The target is the bacterial large ribosomal subunit protein uL22: MTATAALRHLRMSPRKLRPLCNEVRGKKVGDAVSFLMACRRKAAVPLLKLVRSAVANADRKGGVDVDNLYIRELLCDQGVTMKRWLTRAKGSASPILKRSSHLKVVLDEFTQ

The starting nanobody, numbered sequentially along its chain, was: EVQLVESGGGLVQAGGSLRLSCVASGITDGSIMLAWYRQPPGNERDWVATILIPLKRYADSVKGRFTVSRDNAKNTLYLQMNSLEPEDTATYYCWDLDNDIWGQGTLVTVSS

Modelled complex:
């Protein structure tokens, strides 16, 4: 009936992921793939991997028409934020924040 | 180690056809998402077509003219290009999303 996939501890900020999540949430899988493939943003790649994994899970169940799958849920949660320090000339240091994300997708069959 | 090798590029007159091949070596089974991209001279790499078994999707600029297909027995991805236009001139690359591997590219030149 439904198929899911998750990517945890993705080293990419939710700020880069959420706009793409909002664009594809609710779309049929084919339309989401077309949008993400055409998108030049680096955040599209992890979303494509997530969708690919969910489609593979749906296909394994059998009796599922992949053309009729749509993205019912697409969640992007904030993960752990790490600090790194950039050493500057004159002995100072500047912090660099390394954010992470957790992604989850739920595919469902579109019914008439 | 996984390698992708494109072939079939060349010089063709507008209105002509070419068939590109992307042969995978060292790939085990399991790759389900494969794509074609192209890089016109002096420009960024653009998406052309994707296969996500059994789903096929195409960029708007090539719909109706290009067909993506796959021969699983030969581990080969194909791109049939018909009604070629000078704007199709580019180096064409295949991409295996599952392994995050690109081929070396094959040049297609369409003359007017």
């Amino acid at each position: 009936m439904t198929a899911t996939a998750a990517l945890r501890h993705l080293r990419m900020s939710p700020r880069k992921l959420r706009p793409l999540c909002n664009e594809v949430r609710g779309k049929k899988v084919g339309d989401a793939v077309s949008f993400l493939m055409a998108c030049r943003r680096k955040a599209a790649v992890p979303l494509l991997k997530l969708v690919r994994s969910a489609v593979a899970n749906a296909d394994r169940k059998g009796g599922v028409d992949v053309d009729n799958l749509y993205i019912r849920e697409l969640l992007c949660d904030q993960g752990v934020t790490m600090k790194r320090w950039l050493t500057r000339a004159k002995g100072s240091a500047s912090p660099i924040l390394k954010r992470s994300s957790h992604l989850k997708v739920v595919l469902d069959e579109f019914t008439q | 180690e996984v390698q992708l090798v494109e072939s079939g590029g060349g010089l063709v007159q507008a209105g002509g056809s070419l068939r590109l091949s992307c042969v995978a070596s060292g790939i085990t089974d399991g790759s389900i998402m494969l794509a074609w991209y192209r890089q016109p001279p002096g420009n960024e790499r653009d998406w052309v077509a994707t296969i996500l078994i059994p789903l096929k999707r195409y960029a708007d600029s090539v719909k109706g003219r290009f067909t993506v297909s796959r021969d699983n027995a030969k581990n080969t991805l194909y791109l049939q290009m018909n009604s070629l236009e000078p704007e199709d001139t580019a180096t064409y690359y295949c991409w295996d999303l599952d392994n995050d591997i690109w081929g070396q590219g094959t040049l297609v030149t369409v003359s007017s």

Every structure and outcome here is a model's prediction, not an experimental measurement.

## Round 1

Replacing D with E at CDR3 positions 98 and 100 enhanced predicted binding. E98 kept the salt bridge to target R52 and added a backbone hydrogen bond to target K49. D100 had only grazed K49, whereas E100 formed a salt bridge with it and packed against target V45. The longer acids probably reached this basic helix more easily. This design became the template.

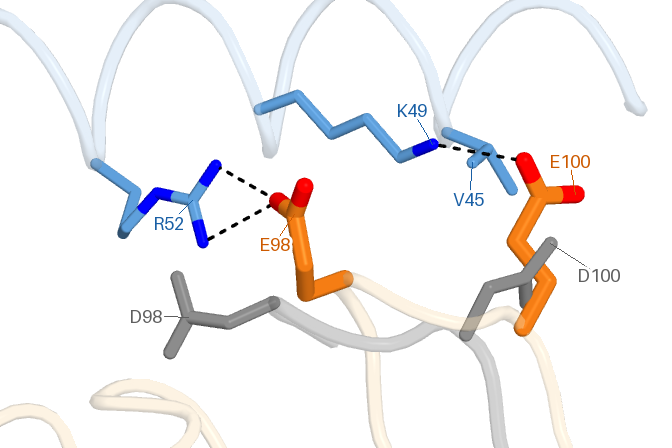
D to E at positions 98 and 100 near target V45, K49 and R52, with old side chains gray, new ones orange and target residues blue. In every panel, a dashed line is a polar contact in that particular model; only those that persist from model to model count as bonds in the text.

## Round 2

The variant with L to Y at position 55 (CDR2) and L to R at position 97 (CDR3) fell far below the template in predicted binding. Y55 traded target D67 for G30. R97 left leucine's site along target L48, K49 and R52 and hydrogen-bonded to the backbone of C39 and R41. The binder shifted, losing framework E44's salt bridge to target R40. A positive charge may fit poorly beside that basic helix.

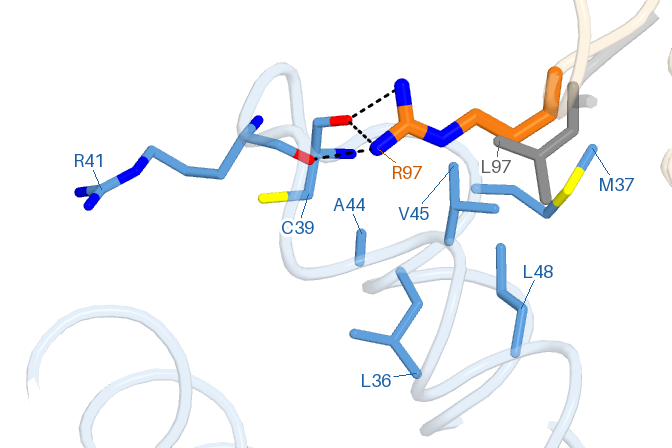
L to R at position 97, with target M37, C39, R41 and L48.

## Round 3

In CDR2, L to N at position 52 and R to H at position 57 hurt predicted binding. Leucine had packed against target R52 and V55, while the polar asparagine only brushed R52. H57 touched target G30 and V33 but lacked arginine's hydrogen bond to the G30 backbone. Either loss could have mattered.

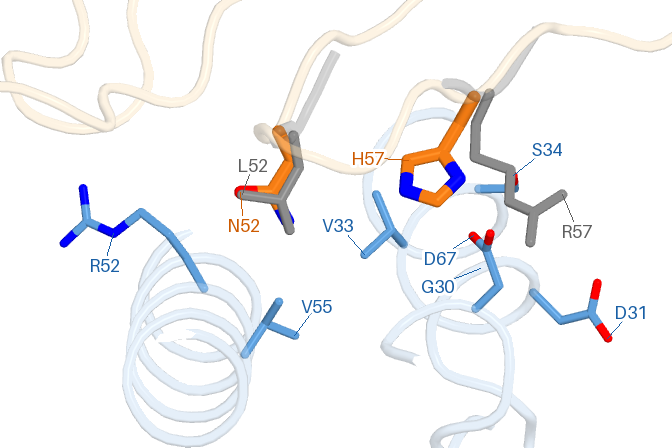
L to N at position 52 and R to H at position 57, with target G30, V33, R52 and V55.

## Round 4

Following T to Y at position 50 and L to F at position 55, predicted binding was greatly reduced. T50, in CDR2, had touched only target M37. Y50 also reached V33 and S34 and hydrogen-bonded to the G30 backbone, while binder R57 lost its own bond there. F55 added contact with target G30. Despite the broader contact, two rings may have crowded the loop.

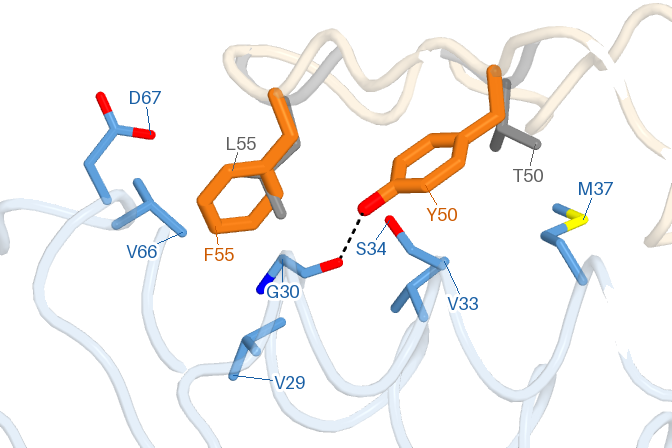
T to Y at position 50 and L to F at position 55, with target G30, V33 and M37.

## Round 5

With L to M at position 52 and L to R at position 55, modelled binding lagged far behind the template's. M52 traded target R52 for V33. R55 gained a salt bridge to target D67 but abandoned V29 and V66, suggesting that an ion pair did not repay the lost nonpolar packing.

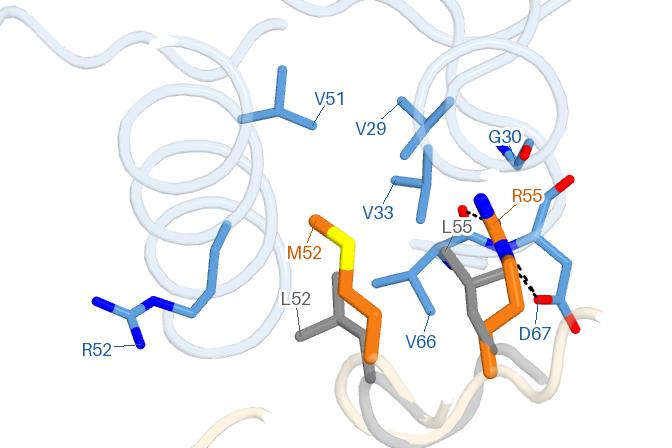
L to M at position 52 and L to R at position 55, with target V29, V33, V66 and D67.

## Round 6

Together, S to Y at position 31 (CDR1) and P to T at position 54 (CDR2) helped predicted binding. Serine had made no lasting contact. Y31 packed against target A56, D59 and R60, hydrogen-bonded to D59 and made a backbone hydrogen bond to R52. T54 only skimmed target V66, where proline had packed. Tyrosine's ring and hydroxyl plausibly drove the gain, though neither replacement was tried alone. This became the template.

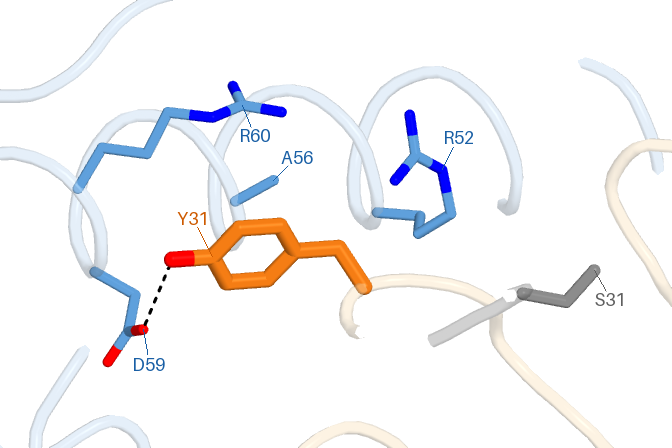
S to Y at position 31, with target R52, A56, D59 and R60.

## Round 7

After M to F at position 33 (CDR1) and R to L at position 57, predicted binding was essentially unaltered. F33 kept target M37 and R52 but lost V33, which L57 picked up. The hydrogen bonds from binder positions 57 and 31 to target G30 and D59 disappeared, perhaps offset by new packing. The template stayed.

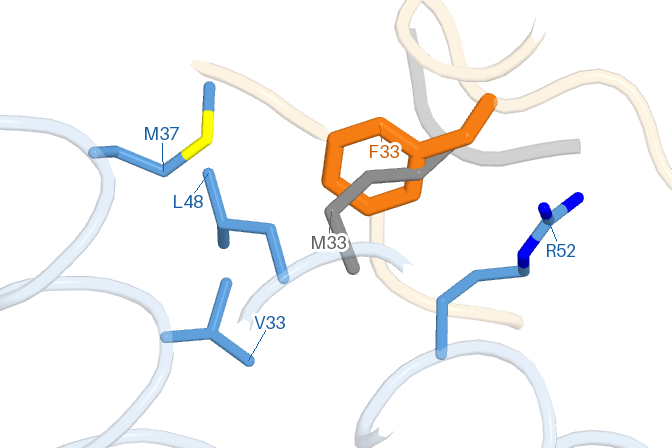
M to F at position 33, with target V33, M37, L48 and R52.

## Round 8

The variant with G to D at position 30 (CDR1) and E to Q at position 98 paralleled the template in predicted binding. Neither residue at position 30 steadily touched the target. Q98 gave up the salt bridge to target R52 but kept the backbone hydrogen bond to K49, which needs no charge.

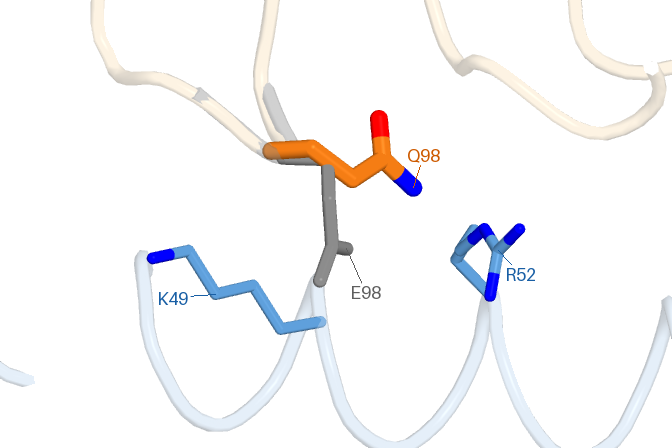
E to Q at position 98, with target K49 and R52.

## Round 9

Pairing I to T at position 32 (CDR1) with E to Q at position 98 neither helped nor hurt predicted binding. Isoleucine and threonine alike only grazed target R52, so little was at stake there. Q98 again lost the salt bridge and held target K49.

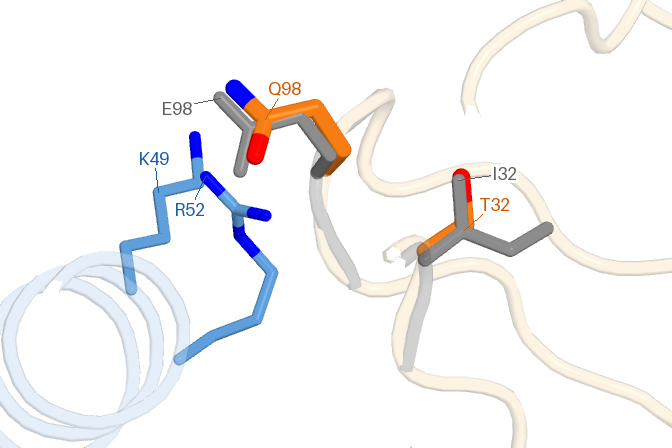
I to T at position 32 and E to Q at position 98, with target K49 and R52.

## Round 10

Following T to I at position 28 (CDR1) and E to Q at position 98, predicted binding was about the same. Position 28 had no steady contact before or after, and Q98 behaved as before. Its repeated tolerance suggested that the salt bridge to target R52 was dispensable in this template.

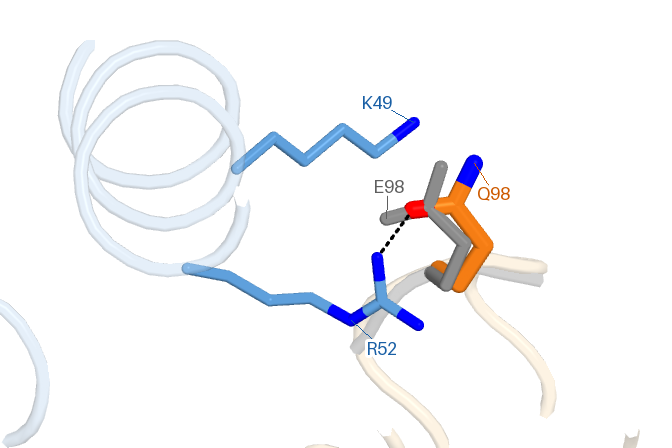
E to Q at position 98, with target K49 and R52.

## Round 11

The variant with M to Q at position 33 and L to G at position 55 was predicted to bind far worse than the template. No reliable complex emerged, so new contacts could not be read. M33 had covered target V33, M37 and R52, and L55 had met G30 and D67. Stripping nonpolar surface from both sites may have been too costly.

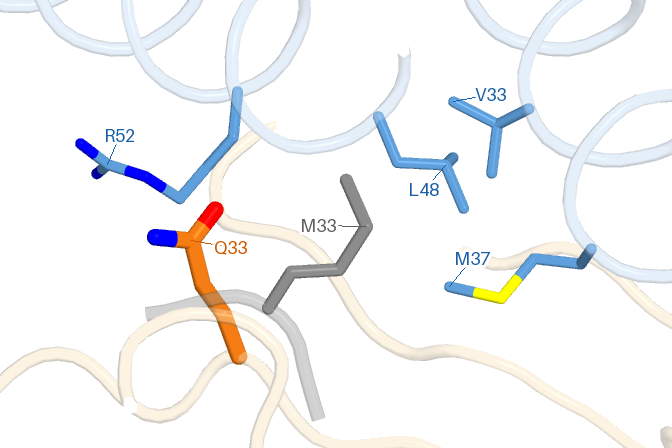
M to Q at position 33, with target V33, M37, L48 and R52.

## Round 12

Combining L to M at position 55 with L to F at position 97 hurt predicted binding. M55 added target V29 and V33. F97 kept target L48 but traded K49 and R52 for M37. Meanwhile, binder W95 lost M37 and E98 lost its hydrogen bond to K49, as though the ring had displaced its neighbors.

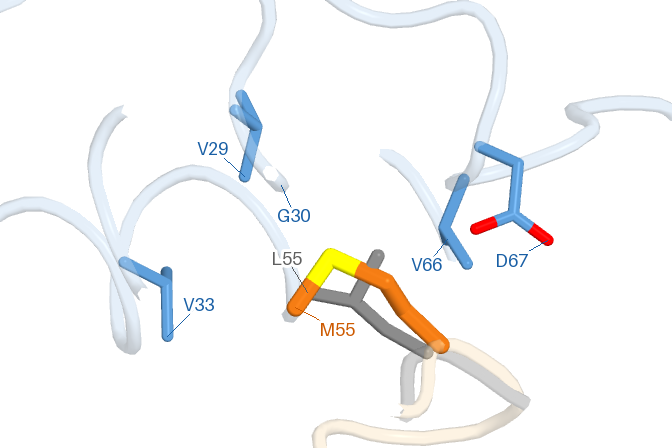
L to M at position 55, with target V29, G30, V33 and D67.

## Round 13

After I to T at position 32 and M to F at position 33, modelled binding barely changed. T32 lost a marginal touch on target R52. F33 kept methionine's partners and added target L48, so this greasy patch appeared to accept either side chain.

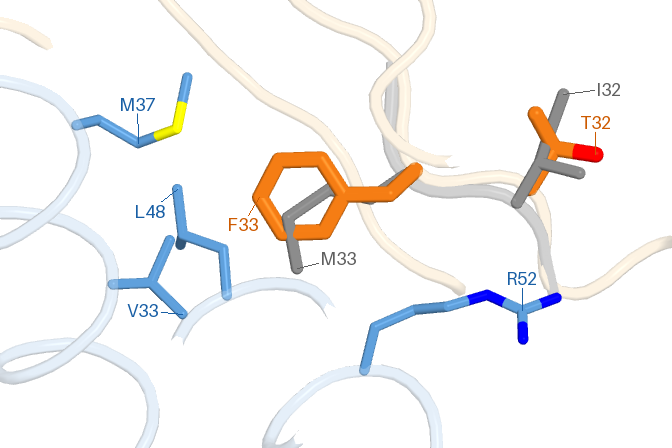
I to T at position 32 and M to F at position 33, with target V33, M37, L48 and R52.

## Round 14

With L to R at position 52 and E to L at position 98, predicted binding fell far short of the template's. The binder could not be placed with confidence. Arginine would bring positive charge to where leucine had met target R52 and V55, just as a nearby acid was removed, so repulsion is one possible cause.

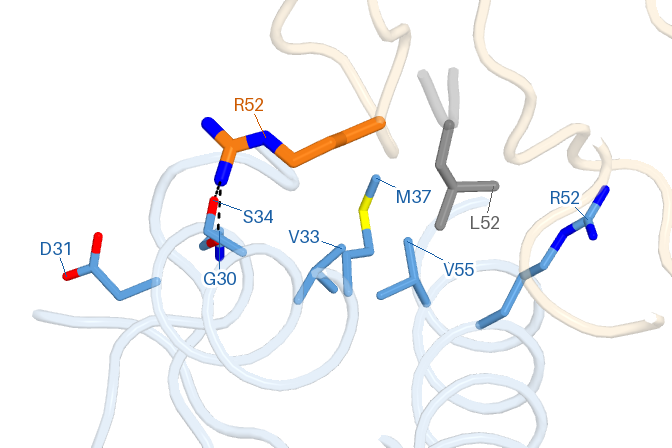
L to R at position 52, with target V33, R52 and V55.

## Round 15

Introducing T to S at position 50 and L to T at position 52 badly hurt predicted binding. Again, the model found no dependable arrangement. The smaller, more polar side chains probably weakened the former packing against target M37, R52 and V55.

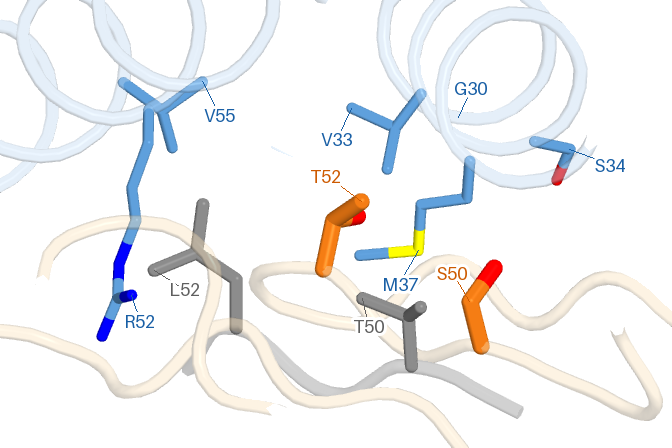
T to S at position 50 and L to T at position 52, with target M37, R52 and V55.

## Round 16

Following Y to A at position 31 and L to W at position 97, predicted binding was reduced. Alanine kept none of tyrosine's contacts. W97 gained target M37 and V45 but left R52 and, like F97, came with the loss of binder W95's packing on M37 and E98's hydrogen bond to K49. Both replacements may have contributed.

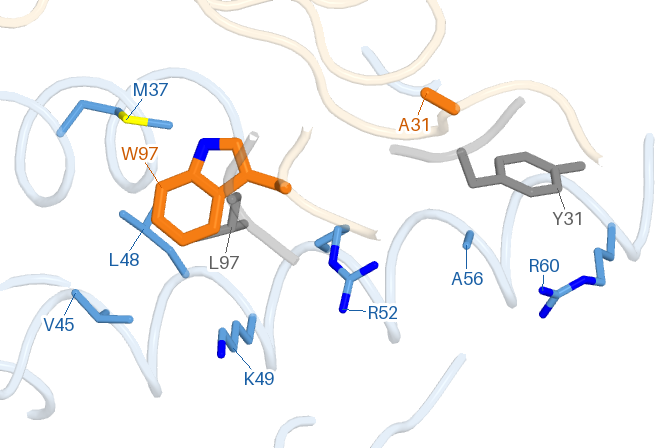
Y to A at position 31 and L to W at position 97, with target M37, K49, R52 and A56.

## The final design

The round 6 template was the best overall, carrying Y31, T54, E98 and E100. It had a confidently modelled interface and better predicted binding than the start.

Its sequence was: EVQLVESGGGLVQAGGSLRLSCVASGITDGYIMLAWYRQPPGNERDWVATILITLKRYADSVKGRFTVSRDNAKNTLYLQMNSLEPEDTATYYCWDLENEIWGQGTLVTVSS

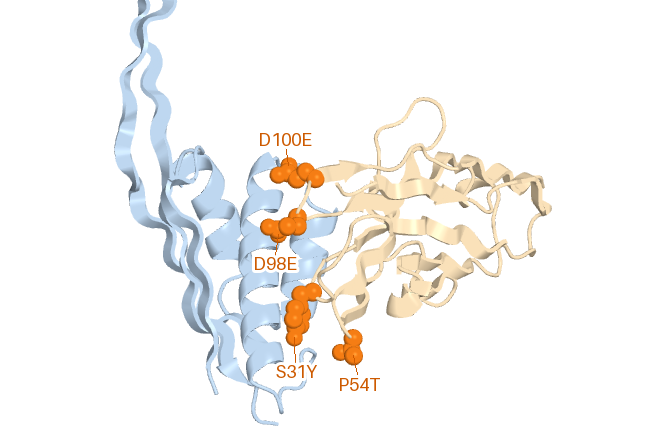
The final complex, with the target pale blue, the binder pale orange and side chains changed from the start as orange spheres.

## What this target wants

The predictions favor a nonpolar center over target M37, supplied by binder M33 (or F), W47, T50 and W95, with leucines at positions 52, 55 and 97. Every variant replacing one of those leucines fared worse, although each carried a second replacement.

Around that center, they favor Y31 against target A56, D59 and R60, and glutamates at positions 98 and 100 facing target R52 and K49, with glutamine tolerated at 98. Framework E44 and D46 paired with target R40, but were never varied. Binder positions 28, 30 and 32 appeared permissive.

The predictions discourage bulky rings or positive charge at position 97, polar residues at 52, and either shrinking or greatly enlarging T50. Extra contacts alone were a poor guide, especially when existing ones were lost in exchange.